Client: How can a binder grip a surface where charged loops border small nonpolar helix residues, when burying a charge means stripping away its water? My target is bacterial D-aminoacyl-tRNA deacylase.

Target sequence: MRALVQRVANASVTVNGEETGAIEGGLLVLLGVRTGDTAQEADWIADKIAALRVFPDETGRMNLSLADTGRDALVVSQFTLYGSLKKGTRPSFSSAAAPQEAEALYERVVARLADTLGRPVPTGRFGAHMDVRLLNDGPVTLLLEREASGAA

Starting nanobody: EVQVVESGGGLVQPGGSLRLSCAASGFTKSSSRYLWGWYRQAPGNQHERVAIINILGEINYPDSVKGRFTISRDNAKNTGYLQMNSLKSEDTAVYYCATRERREDGPGPLYWGQGTQVTVSS

Predicted structure:
Amino acid sequence: MRALVQRVANASVTVNGEETGAIEGGLLVLLGVRTGDTAQEADWIADKIAALRVFPDETGRMNLSLADTGRDALVVSQFTLYGSLKKGTRPSFSSAAAPQEAEALYERVVARLADTLGRPVPTGRFGAHMDVRLLNDGPVTLLLEREASGAA
Amino acid sequence: EVQVVESGGGLVQPGGSLRLSCAASGFTKSSSRYLWGWYRQAPGNQHERVAIINILGEINYPDSVKGRFTISRDNAKNTGYLQMNSLKSEDTAVYYCATRERREDGPGPLYWGQGTQVTVSS
Repeated sequence: MRALVQRVANASVTVNGEETGAIEGGLLVLLGVRTGDTAQEADWIADKIAALRVFPDETGRMNLSLADTGRDALVVSQFTLYGSLKKGTRPSFSSAAAPQEAEALYERVVARLADTLGRPVPTGRFGAHMDVRLLNDGPVTLLLEREASGAA
Repeated sequence: EVQVVESGGGLVQPGGSLRLSCAASGFTKSSSRYLWGWYRQAPGNQHERVAIINILGEINYPDSVKGRFTISRDNAKNTGYLQMNSLKSEDTAVYYCATRERREDGPGPLYWGQGTQVTVSS
């Protein structure tokens, strides 16, 4: 499972001109689900997002998390994080999970993150064409990756 | 174990004021090392965050209460407060206090109170 995490001053998602989710300061999370991902990968990614120490403390150092600051996450499905360009310039998505499996694990990440933060987590619309607006604050961009190794 | 108890709810007329208190026990550190939040839930709705003060003392309010509600804390008493002014009927809800300690190994648990009822009606 991959999460491209950006620290944002604001972010929002619209579908057909209608906002599905928005945040002010916090993290925009673009989430891609791999074939073979399980609940273990989903839970690890959710916990890591909540605990990422990317917000400045009183000394200006990146030392505080979403959980420490009470800031929000906006979670958007992004299967194209598993795009392969090894064979030319047209992406192949063979490692991306099938939509039904991807949606189930995406929803699990959202639900676990909401439980950890103690409030609903805004989202995009799974499988829709989405207009994503963001102002990256930094910039700060991190790629989180957790893949099944065959161990539980 | 950290526990929190809300008090100060009641019946008030529109335009009135209430001050909610959140008494914490079981803190192992100064209350300034804890995130303090106030949430509310009206029947049939999800929890709405109405105020937060983080460990840096940064305060956030949604637009629905901004300028009317004030969160504060008294670190000597391990007590959080929500001052609610210019109350409207739309503010009628059960109000919950929540706290979380900062931990080095990940997010600490949120500790929730049982809630206090606020009713705004003429």

Consultant: It must cover nonpolar surface while giving buried polar groups new partners. Every structure and binding outcome here is a computational prediction rather than a measurement. Numbering is sequential along each chain, with no antibody scheme.

Client: Before I order the nanobody with N54->M, does it hurt binding?

Consultant: Yes, predicted binding suffers badly. N54 in CDR2 rests against target T69 and hydrogen-bonds to its backbone. Methionine lacks the amide for that bond, which may be why the variant has no reliable pose.

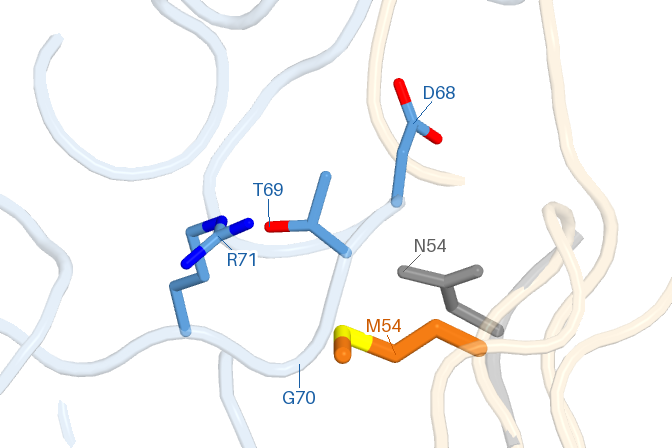
N54->M near target T69 and G70, with the old side chain gray, the new one orange and target residues blue. Dashes in these pictures mark polar contacts in a single prediction; the text counts only contacts that most of the models share.

Client: Should P107->T keep, gain or lose binding?

Consultant: It is expected to lose a great deal. P107 in CDR3 sits against target A50, A51, A67 and T116. Threonine's placement is uncertain, but its hydroxyl plausibly suits this largely nonpolar patch poorly.

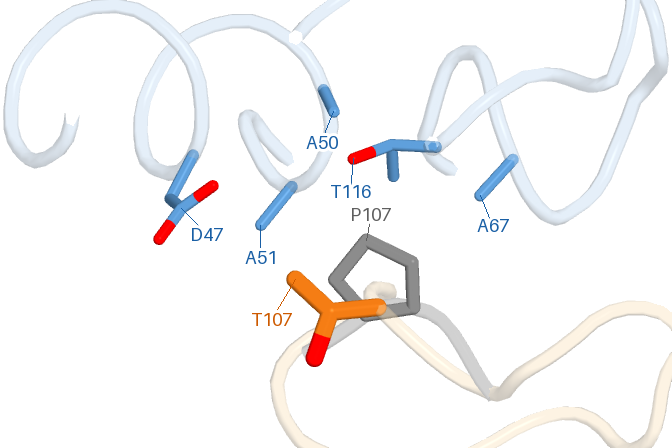
P107->T beside target A50, A51, A67 and T116.

Client: What verdict would you give N54->Y?

Consultant: Unfavourable; computed binding falls sharply, and no convincing complex emerges. The bulky ring probably cannot reproduce asparagine's close approach to the backbone of target T69.

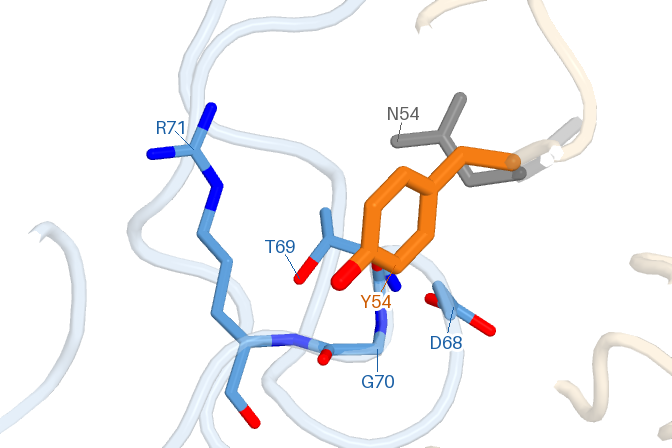
N54->Y laid onto the earlier design's pose, near target T69 and G70.

Client: What is the expected affinity change for R102->A?

Consultant: A predicted decrease. R102 in CDR3 hydrogen-bonds to target N63, leans on L64 and forms a salt bridge with D68, though it lies near the target's positive R53. The variant's pose is unresolved; I infer that losing those contacts outweighs any relief from repulsion.

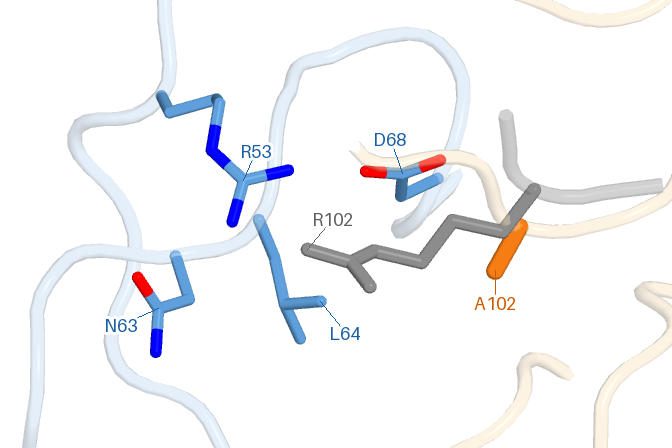
R102->A with target R53, N63, L64 and D68.

Client: Could R100->L boost binding?

Consultant: No, it greatly reduces modelled binding. R100 in CDR3 contacts target A67 and hydrogen-bonds to the backbone of T116. Leucine's side chain cannot donate that bond, a possible reason why no dependable pose appears.

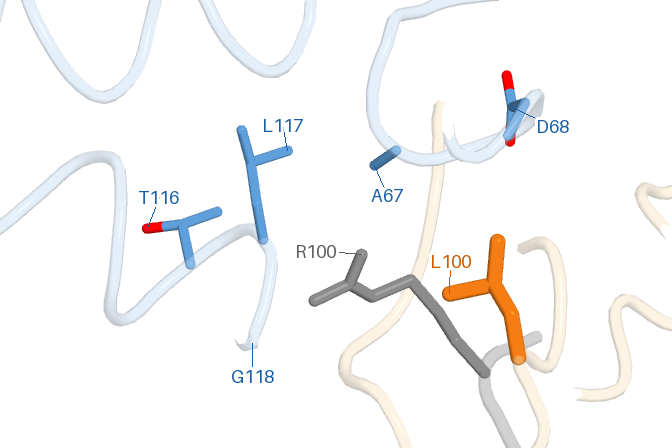
R100->L near target A67 and T116.

Client: My colleague thinks L35->G with L56->N binds more poorly than the best design so far. Is that true?

Consultant: Yes, far more poorly in the prediction. L35 in CDR1 only grazes target residues A67 to G70, while L56 in CDR2 lies against target D57, E58 and L64. Both substitutions remove nonpolar surface, but the resulting pose is uncertain and neither can be blamed alone. The starting design stays.

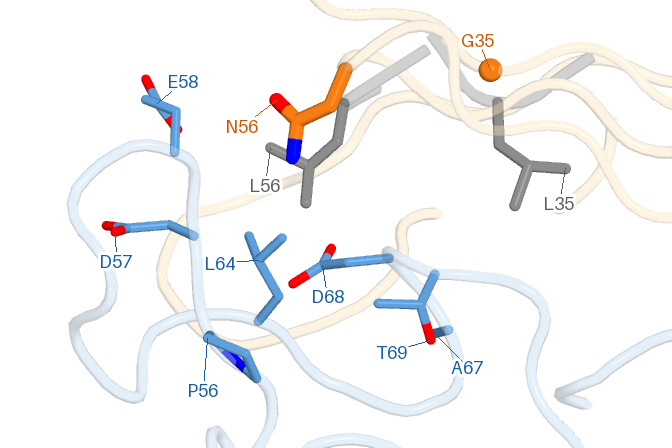
L35->G and L56->N laid onto the earlier design's pose, with target D57, E58, L64 and A67 to T69.

Client: Before R103->S goes on the order sheet, does it hurt binding?

Consultant: No, it is predicted to help, and it is carried forward. Arginine and serine alike only brush target D68 from this CDR3 position, so the contacts do not explain the gain.

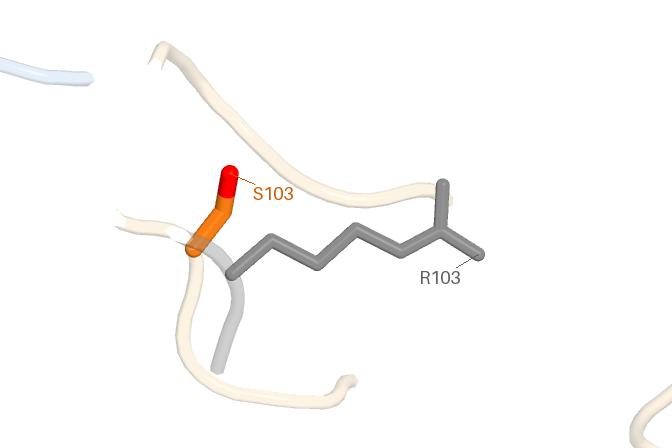
Close-up of R103->S in the binder.

Client: Would E104->D keep, gain or lose binding?

Consultant: It is expected to keep it. In the best design so far, E104 in CDR3 hardly reaches target R53. Aspartate settles against that arginine in a salt bridge, but binder Q46 and W112 lose their contacts with target P120 and G118, respectively. These effects may cancel, and E104 stays.

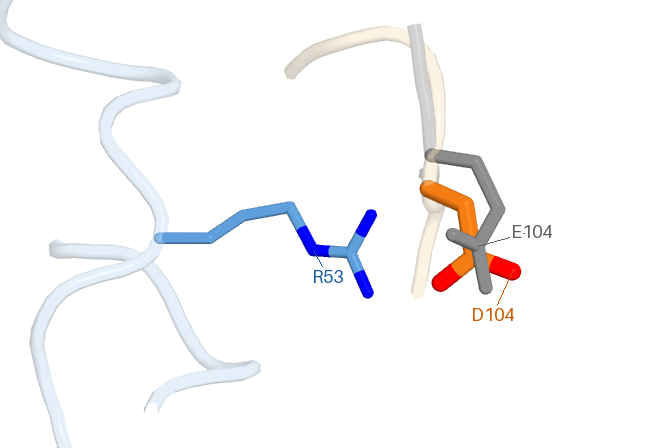
E104->D beside target R53.

Client: What is your verdict on L35->Y with R102->W?

Consultant: Unfavourable; predicted binding drops steeply, with no trustworthy pose. Binder L35 skims target A67 to G70, and binder R102 engages target N63, L64 and D68. Two large rings might crowd this stretch or disrupt its hydrogen bonds, but their effects cannot be separated.

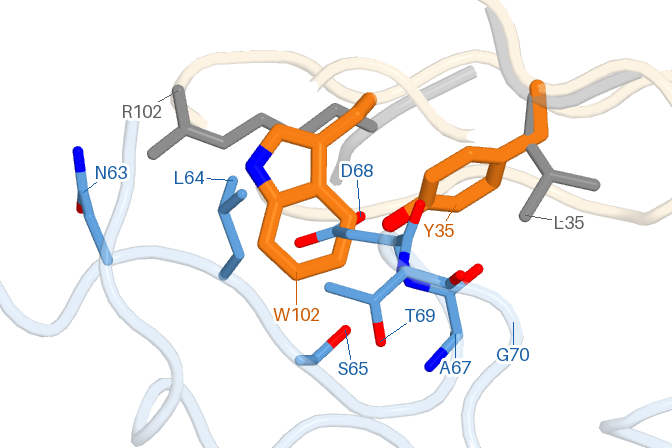
L35->Y and R102->W laid onto the earlier design's pose, with target N63, L64 and A67 to G70.

Client: What affinity change should I expect from L110->Y?

Consultant: A large computed decrease. L110 in CDR3 makes only glancing contact with target T116, L117 and G118, and the variant cannot be placed reliably. Such light contacts explain little, though there may be no room for tyrosine.

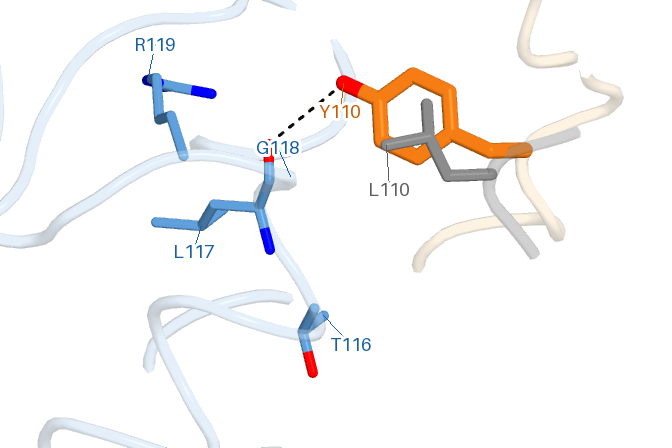
L110->Y near target T116 to R119.

Client: Could P107->V strengthen binding?

Consultant: Yes, predicted binding rises, and the substitution is kept. In the best design so far, proline contacts target A51 and T116; valine also reaches A50 and A67. Elsewhere, binder E104 gains a backbone hydrogen bond to target R53, while binder Q46 leaves target P120. Valine resembles threonine with a methyl replacing the hydroxyl, so their opposite outcomes suggest that this patch rewards nonpolar surface and does not need proline's rigidity.

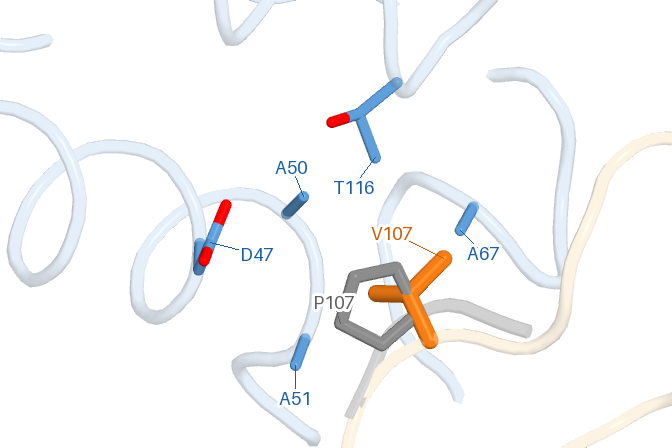
P107->V beside target A50, A51, A67 and T116.

Client: My colleague suspects that I55->V with G106->L weakens binding. Do you agree?

Consultant: No, the pair is predicted to bind more strongly, and both are carried forward. I55 in CDR2 contacts target L64; valine keeps that, and adds packing and a backbone-to-backbone hydrogen bond with target D68. In CDR3, G106 grazes target A51, whereas leucine has no consistent contact.

Binder S103 also gains a hydrogen bond to target D68, while binder R102 loses a salt bridge to target D57 and binder E104 loses its backbone bond to target R53. The smaller valine may let CDR2 sit closer, but neither substitution earns the credit alone.

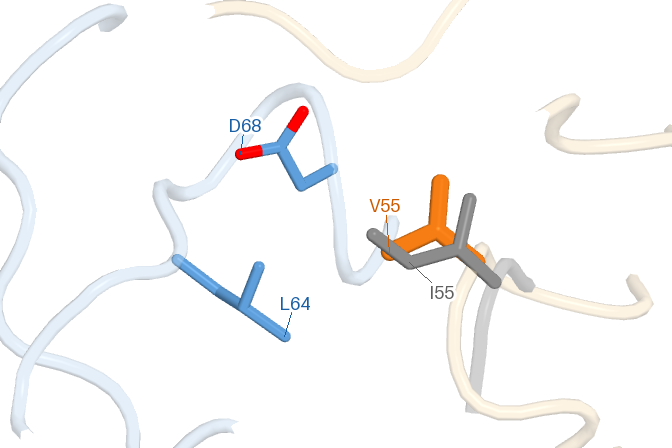
I55->V beside target L64 and D68.

Client: If I order L56->I, does binding suffer?

Consultant: No, the predicted effect is essentially neutral. Leucine touches target D57, E58 and L64, and isoleucine keeps the last two. Binder R49 gains a salt bridge with target D72, while binder R102 comes away from target L64. Either isomer seems acceptable, and L56 stays.

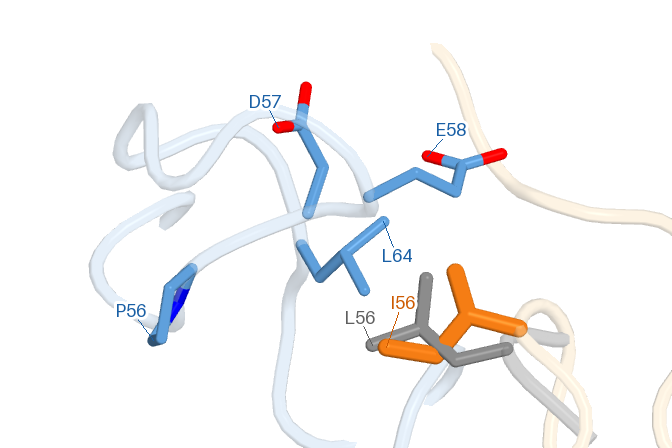
L56->I with target D57, E58 and L64.

Client: Is K29->F with S103->R expected to keep, gain or lose binding?

Consultant: It is expected to lose binding. Neither residue at CDR1 position 29 makes lasting contact with the target. Arginine at 103 gives up serine's two hydrogen bonds to target D68, although binder L35 gains contact with target T69 and binder R49 pairs with target D72. The earlier R103->S result points to position 103, but a contribution from F29 remains possible.

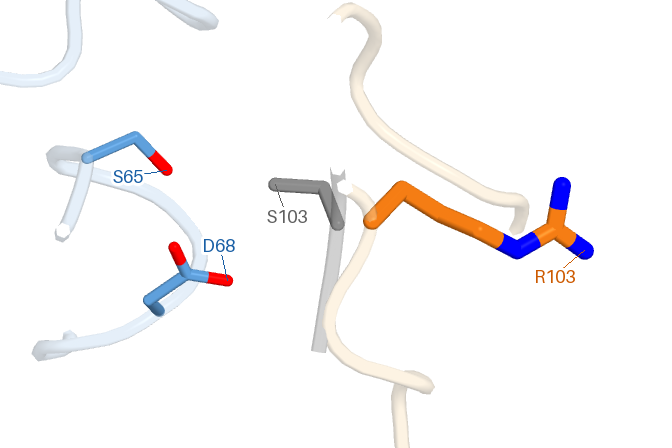
S103->R near target S65 and D68.

Client: How would you judge L35->Q?

Consultant: Unfavourable; modelled binding goes far down. Where leucine lightly touches target A67 to G70, glutamine hydrogen-bonds to the backbone of A67. Binder R49 and E104 also gain bonds to target D72 and R53, respectively. However, binder V55 loses its packing and backbone bond with target D68, binder R102 loses a salt bridge with target E58, and binder D63 approaches the like-charged target E24. Satisfying the new amide may shift the binder at the expense of better contacts.

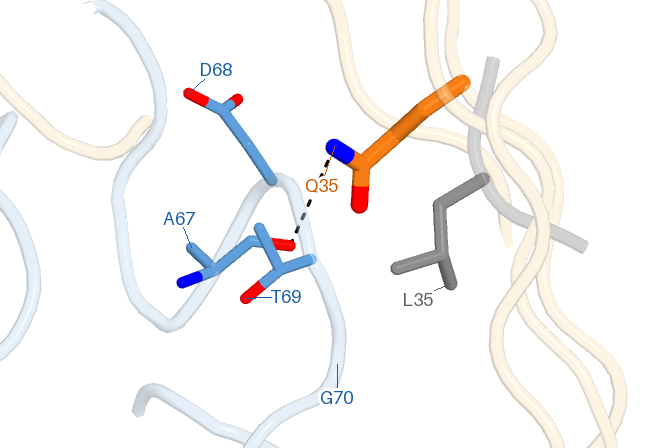
L35->Q beside target A67 to G70.

Client: Which design comes out best overall?

Consultant: The one carrying I55->V, R103->S, G106->L and P107->V. Its predicted binding is far better than the starting design's, and its interface is modelled with confidence.

Final sequence: EVQVVESGGGLVQPGGSLRLSCAASGFTKSSSRYLWGWYRQAPGNQHERVAIINVLGEINYPDSVKGRFTISRDNAKNTGYLQMNSLKSEDTAVYYCATRERSEDLVGPLYWGQGTQVTVSS

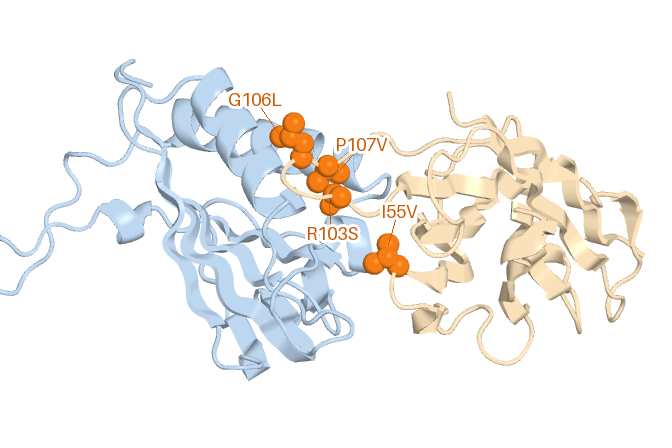
The whole final complex, with the target pale blue, the binder pale orange and side chains that differ from the start as orange spheres.

Client: What does this target want from a binder?

Consultant: The predictions favour a close fit along target L64 to R71, with several hydrogen bonds to its backbone. In the binder, that means asparagine at 54 for target T69, a small polar serine at 103 for target D68, and aliphatic side chains at 55 and 56 over target L64. Binder R49 and I52 meet target G70, and binder E58 pairs with target R71, though no variant tests those three.

In CDR3, they favour nonpolar valine at 107 against the target's alanine patch, arginine at 100 for the backbone of target T116, and arginine at 102 within reach of the target's acidic residues.

They disfavour a hydroxyl at binder position 107, methionine or tyrosine at 54, and glutamine at 35 or tyrosine at 110, where leucine fares much better despite hardly touching the target. A new hydrogen bond or salt bridge is worth having only if it outweighs what the rest of the interface gives up.